# Mutations in a minibinder against ribulose-phosphate 3-epimerase

An asparagine at the end of a target helix, ringed by binder side chains, was the landmark of this site on ribulose-phosphate 3-epimerase from Eubacteriales. Beside it lay a nonpolar, proline-containing patch bordered by charged residues.

Target sequence: MKNIISASMLASDLTNIEKEIRRTENAQVEWLHIDVMDGVFVDNITYGNNVVAAMRKVSDIYFDTHLMVTDPTKLIPLFAKAGSNMLTIHLESNGNTEENLRAIRENGMNAGLAIKPATDWKEVIPYLPLCDMVLVMTVEPGYGGQGFIPQCADKVAMLRKYCDENGFDKMNIQVDGGINTATAATVKDAGANVLVAGTYLFRAEDMKTAADAIR

Starting 90-residue minibinder: DDDDDDEEDAELAALAAALNRDQLRNAIIGFLQERSGGRASPEDNREFFGDEDEAFLRLTLKNLMFYMNGPYNNAESRRIIRRILEEAAR

The structures and binding effects described here, however plausible, were computed and not measured. Each trial mutated the parent sequence, meaning the best binder design up to that point, and was compared with it.

## 1. Positions 39, 40 and 64

The first trial put tyrosine in place of Arg39, tryptophan in place of Ala40 and methionine in place of Leu64. In a binder loop, Arg39 had formed a salt bridge with target Asp169 and a hydrogen bond to the Asp164 backbone. Ala40 had shared a backbone hydrogen bond with target Glu165 and touched Asn166, while Leu64, in helix 4, had rested on target Pro129.

The combination was predicted to be severely damaging, and no reliable bound structure emerged. Loss of the salt bridge or crowding by the rings may have contributed, but the mutations could not be judged separately.

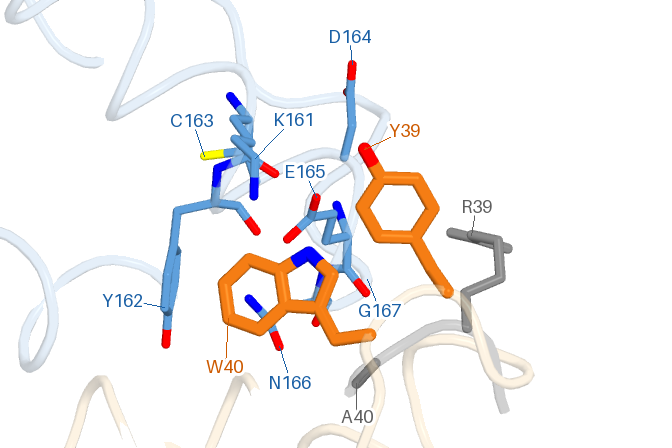
Tyrosine in place of Arg39 and tryptophan in place of Ala40, overlaid on the parent pose, with old side chains gray, new ones orange and target residues Lys161 to Gly167 blue. These views use one predicted model apiece and draw its polar contacts as dashes; the text counts only contacts that most of the models share.

## 2. Position 66

Tyrosine in place of Phe66 added a hydroxyl to a helix 4 ring that lay against target Arg102. This was predicted to stabilize the complex and was carried forward. Tyr66 kept that contact and also reached target Leu130, which binder Tyr67 ceased to touch. A ring with a polar tip may suit this boundary between charged and nonpolar surface.

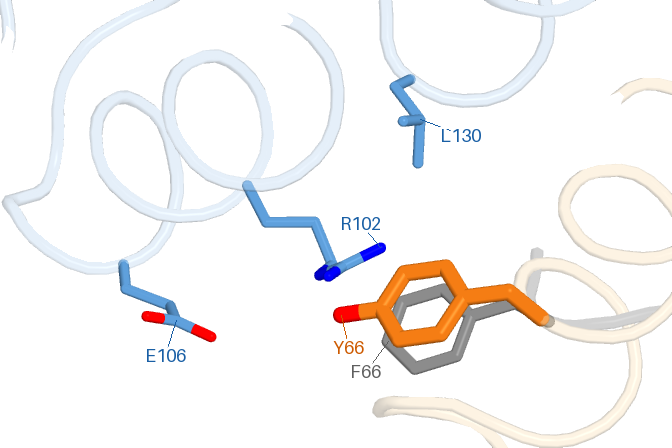
Tyrosine in place of Phe66, with target Arg102, Glu106 and Leu130.

## 3. Position 45

Threonine was tested in place of Asn45, a helix 3 residue hydrogen-bonded to target Asn166. By the model, the variant was far less likely to bind, and its position on the target was uncertain. The shorter, branched threonine probably could not reproduce the amide's hydrogen bond.

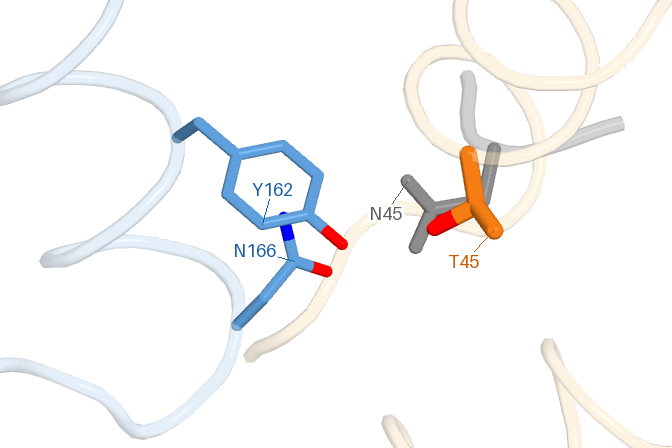
Threonine in place of Asn45, overlaid on the parent pose, with target Tyr162 and Asn166.

## 4. Position 48

This trial put tyrosine in place of Phe48, which had nestled among target Trp121, Lys122, Ile125 and Tyr162 from helix 3. The variant was expected to be a weaker binder.

Tyr48 retained only Trp121 and Tyr162, while binder Ala40 and Phe49 lost their packing against target Asn166 and Tyr162, respectively. A new salt bridge from binder Asp44 to target Lys161 and a contact from binder Leu59 to target Glu98 did not compensate. The hydroxyl may have fitted poorly in this largely nonpolar spot.

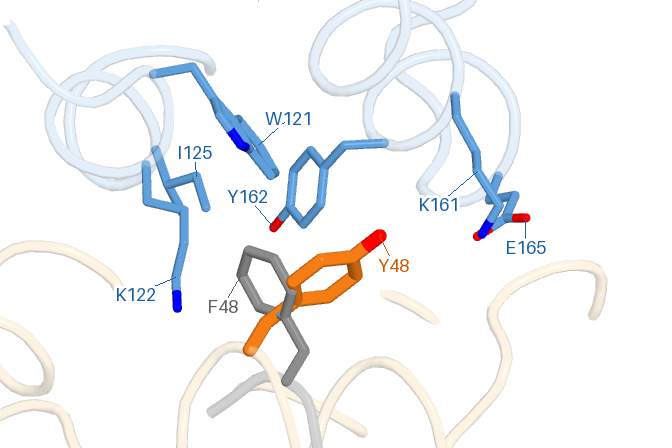
Tyrosine in place of Phe48, with target Trp121, Lys122, Ile125, Lys161, Tyr162 and Glu165.

## 5. Position 40

Glutamate in place of Ala40 altered the loop residue that met the target's Glu165 backbone and Asn166. The mutation was predicted to destabilize the complex greatly, leaving no dependable pose. A larger, negative side chain was plausibly both crowded and repelled near target Asp164 and Glu165. A need for small size would also fit the earlier tryptophan variant.

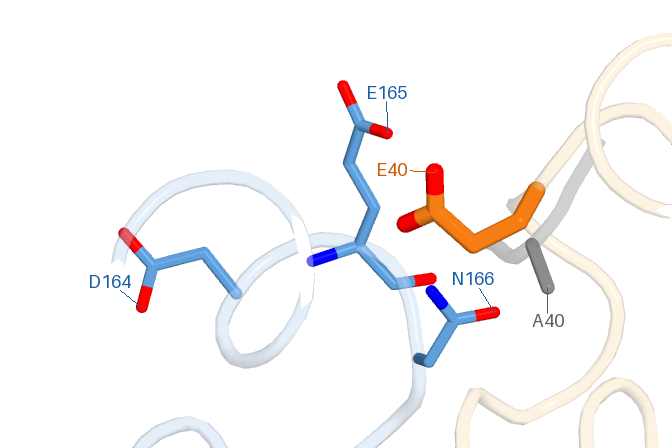
Glutamate in place of Ala40, with target Asp164, Glu165 and Asn166.

## 6. Position 48

Leucine in place of Phe48 removed the ring that contacted target Trp121, Lys122, Ile125 and Tyr162. The mutation was predicted to be advantageous and entered the parent sequence.

Leu48 kept all those partners except Ile125, so the contacts alone did not explain the gain. Taken with the tyrosine result, it suggested that a compact nonpolar side chain fitted here more easily than a ring.

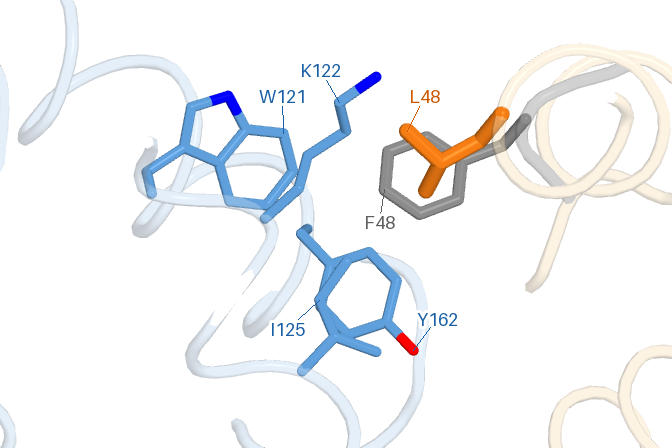
Leucine in place of Phe48, with target Trp121, Lys122, Ile125 and Tyr162.

## 7. Positions 35, 51 and 52

The binder received isoleucine in place of Arg35, glutamate in place of Asp51 and lysine in place of Glu52. Arg35, in helix 2, had touched target Gly167 and Phe168 and hydrogen-bonded to the Gly167 backbone. Asp51, in helix 3, had no persistent partner, and the adjacent loop residue Glu52 had paired with target Lys122. The variant was more likely to bind, by the model, and became the parent sequence.

Ile35 touched only Gly167. Glu51 took over the salt bridge to target Lys122, while Lys52 lay along that lysine and paired with target Glu123. Binder Leu48 traded target Trp121 and Lys122 for Ile125, binder Tyr67 gained target Phe168, and binder Phe49 lost target Tyr162. Matching both neighboring target charges may have helped, although no mutation was isolated.

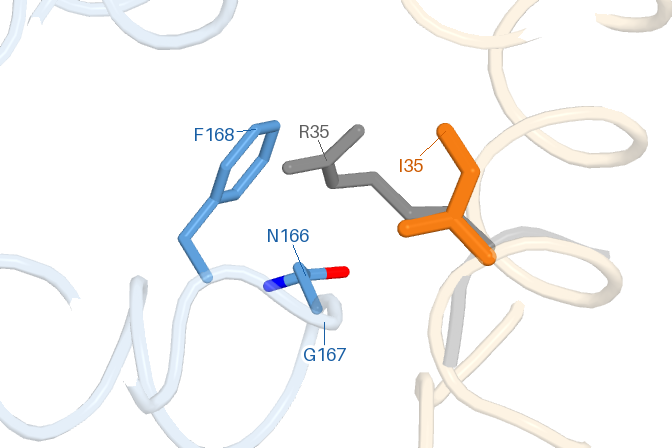
Isoleucine in place of Arg35, with target Asn166, Gly167 and Phe168.

## 8. Position 64

Lysine was introduced in place of Leu64, which had covered target Pro129. A much weaker binder was expected, and the model could not place it with confidence. The likely cause was that proline's nonpolar ring suits a leucine but offers nothing to offset the cost of burying a charge.

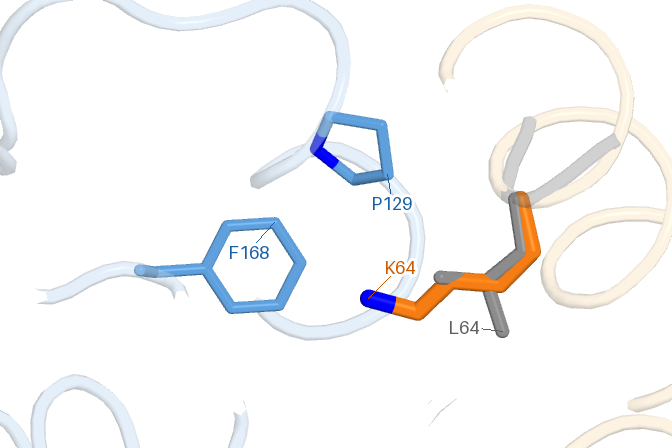
Lysine in place of Leu64, overlaid on the parent pose, with target Pro129 and Phe168.

## 9. Position 11

Arginine in place of Glu11 reversed a charge in helix 1, at a position without lasting target contact. It was predicted to be tolerated but brought no clear gain and was not kept. Arg11 also found no partner, presumably lying too far from the target to matter.

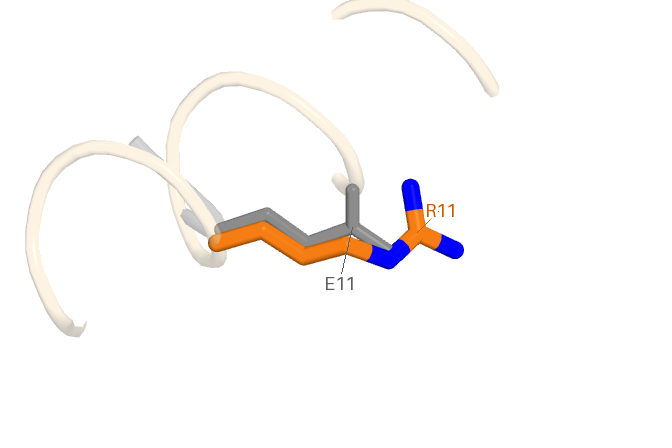
Arginine in place of Glu11, with no target residue near enough to draw.

## 10. Position 26

Glutamate went in place of Asn26, a helix 2 residue that had not engaged the target. By the model, binding was about as likely as before, and the parent sequence stood. Glu26 likewise stayed clear of the interface, which probably explained the indifference.

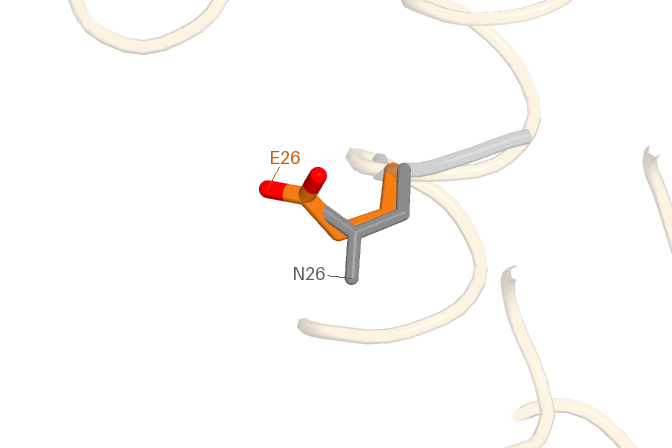
Glutamate in place of Asn26, with no target residue in range.

## 11. Positions 34, 71 and 78

This trial combined asparagine in place of Glu34 in helix 2, glutamine in place of Pro71 in a loop and histidine in place of Arg78 in helix 5. None had consistently touched the target. The set was predicted neither to stabilize nor to destabilize the complex appreciably, and was not adopted. The new side chains also remained outside the interface.

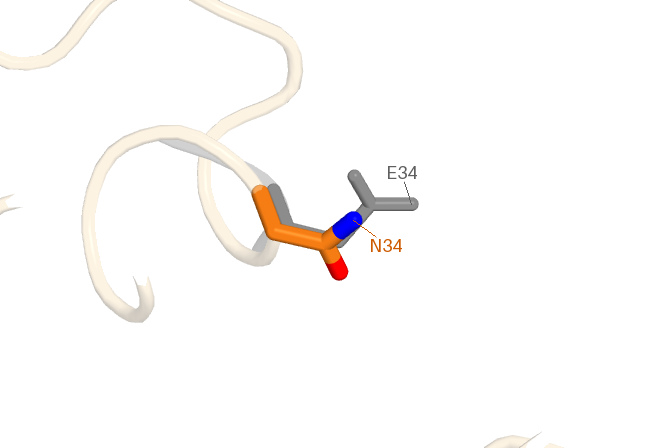
Asparagine in place of Glu34, with no target residue close enough to show.

## 12. Position 52

Glutamine in place of Lys52 neutralized the residue that lay along target Lys122 and paired with Glu123. Predicted to be tolerated, without clear benefit, it left the parent sequence unchanged.

Gln52 only grazed Lys122, and the salt bridges from binder positions 51 and 52 both disappeared. Meanwhile, binder Leu48 regained target Lys122 and binder Phe49 regained target Tyr162. Either this packing compensated or the salt bridges had contributed little.

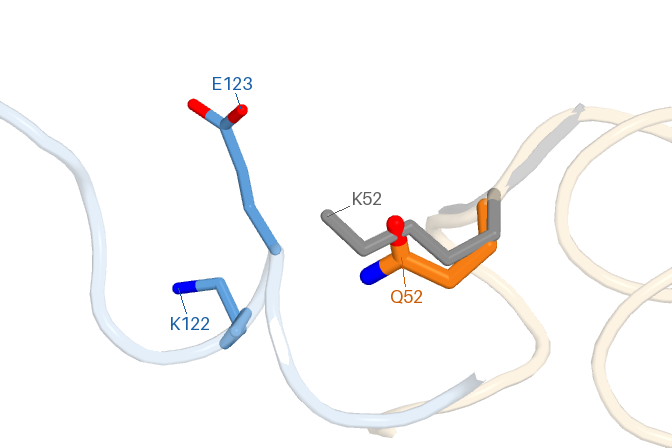
Glutamine in place of Lys52, with target Lys122 and Glu123.

## 13. Positions 26, 35 and 56

The mutations were aspartate in place of Asn26, leucine in place of Ile35 and arginine in place of Phe56. Asn26 had lacked a partner, Ile35 had touched target Gly167, and Phe56, in helix 4, had lain across target Ile125 and Pro126. Together they were predicted to be highly damaging.

The binder shifted, losing its contacts with target Lys122 and the packing of its Ala40 against target Asn166. Arg56 now paired with target Glu25 but pressed against the like-charged target Arg22. Leu35 brushed target Tyr62 and Asn110, and Asp26 remained unengaged. Exchanging a ring for a charge on the nonpolar patch seemed the likeliest cause, though it was not tested alone.

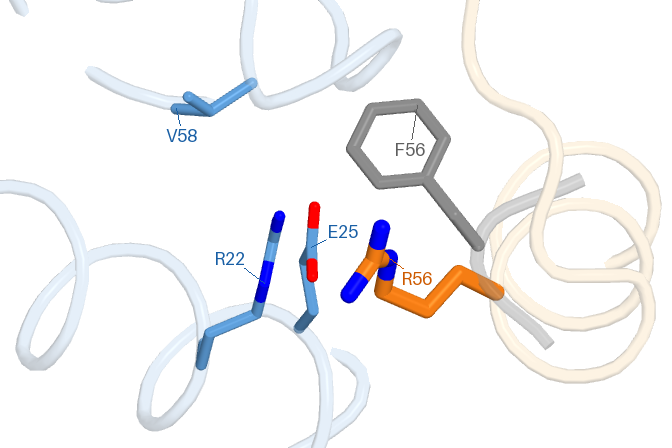
Arginine in place of Phe56, with the parent binder overlaid on the new pose beside target Arg22, Glu25 and Val58.

## 14. Position 3

Glutamate in place of Asp3 lengthened an acidic side chain in helix 1 that had no regular target partner. The variant was expected to bind about as well as the parent sequence and was not retained. Glu3 kept the same charge and was similarly remote from the target.

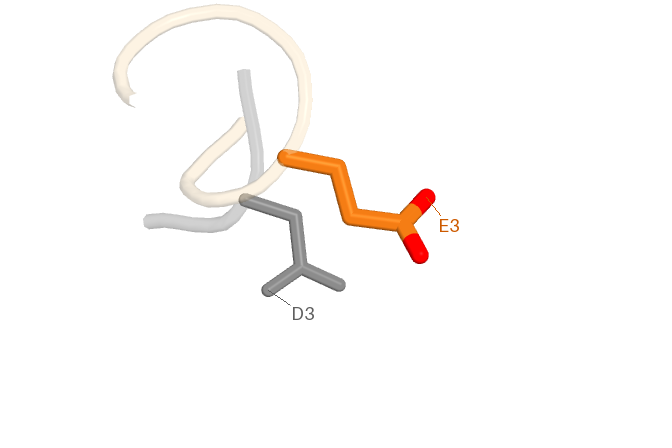
Glutamate in place of Asp3, with no target residue nearby to draw.

## 15. Position 49

Arginine was put in place of Phe49, whose ring projected from helix 3 onto target Ile125. This was predicted to destabilize the complex strongly.

Arg49 made no lasting contact, and binder Leu48 lost target Ile125 and Tyr162. Binder Glu47 moved against target Trp121 and Ile125, binder Leu32 reached target Phe168, and binder Asp44 drew away from the like-charged target Glu165. These adjustments apparently could not make up for the disrupted nonpolar cluster.

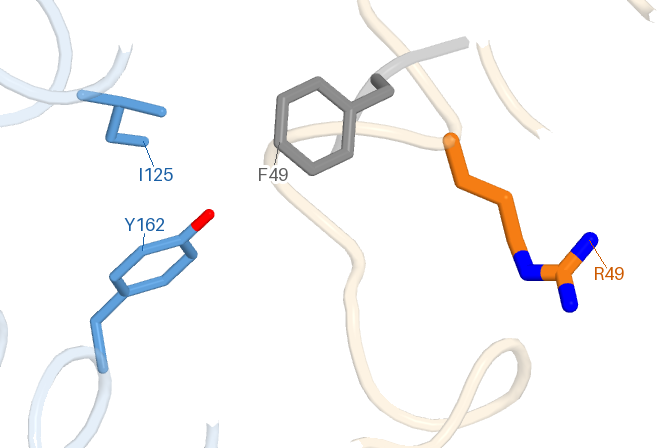
Arginine in place of Phe49, with target Ile125 and Tyr162.

## The final design and the target's preferences

The best design came from trial 7 and carried Ile35, Leu48, Glu51, Lys52 and Tyr66. It was expected to be a far stronger binder than the starting design, and its interface was modelled with confidence.

Final sequence: DDDDDDEEDAELAALAAALNRDQLRNAIIGFLQEISGGRASPEDNRELFGEKDEAFLRLTLKNLMYYMNGPYNNAESRRIIRRILEEAAR

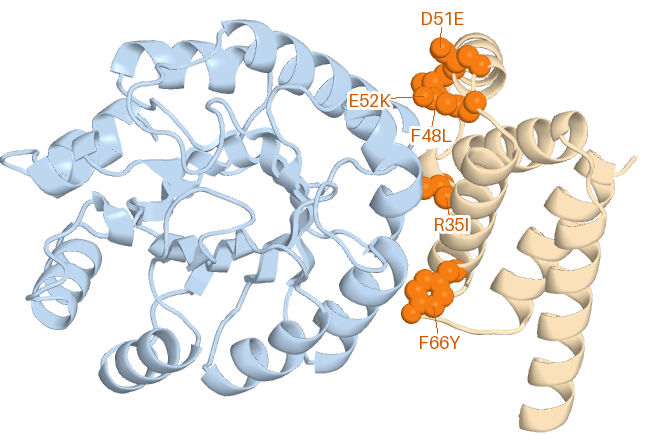
The final complex, with the target pale blue, the binder pale orange and side chains that differ from the start as orange spheres.

The predictions favored nonpolar binder residues over target Ile125, Pro126, Pro129 and Tyr162: leucine at 48 and 64, and phenylalanine at 49 and probably 56. Tyrosine was preferred to phenylalanine at binder position 66, beside target Arg102. Around target Asn166, they favored keeping the binder's small Ala40 and hydrogen-bonding Asn45, and perhaps Arg39, which was never mutated alone.

Charges complementing target Lys122 and Glu123 appeared compatible but dispensable, and mutations away from the interface made little difference. The changes to avoid, by the model, were charged side chains in the nonpolar cluster, tyrosine at 48, a larger acidic residue at 40 and threonine at 45.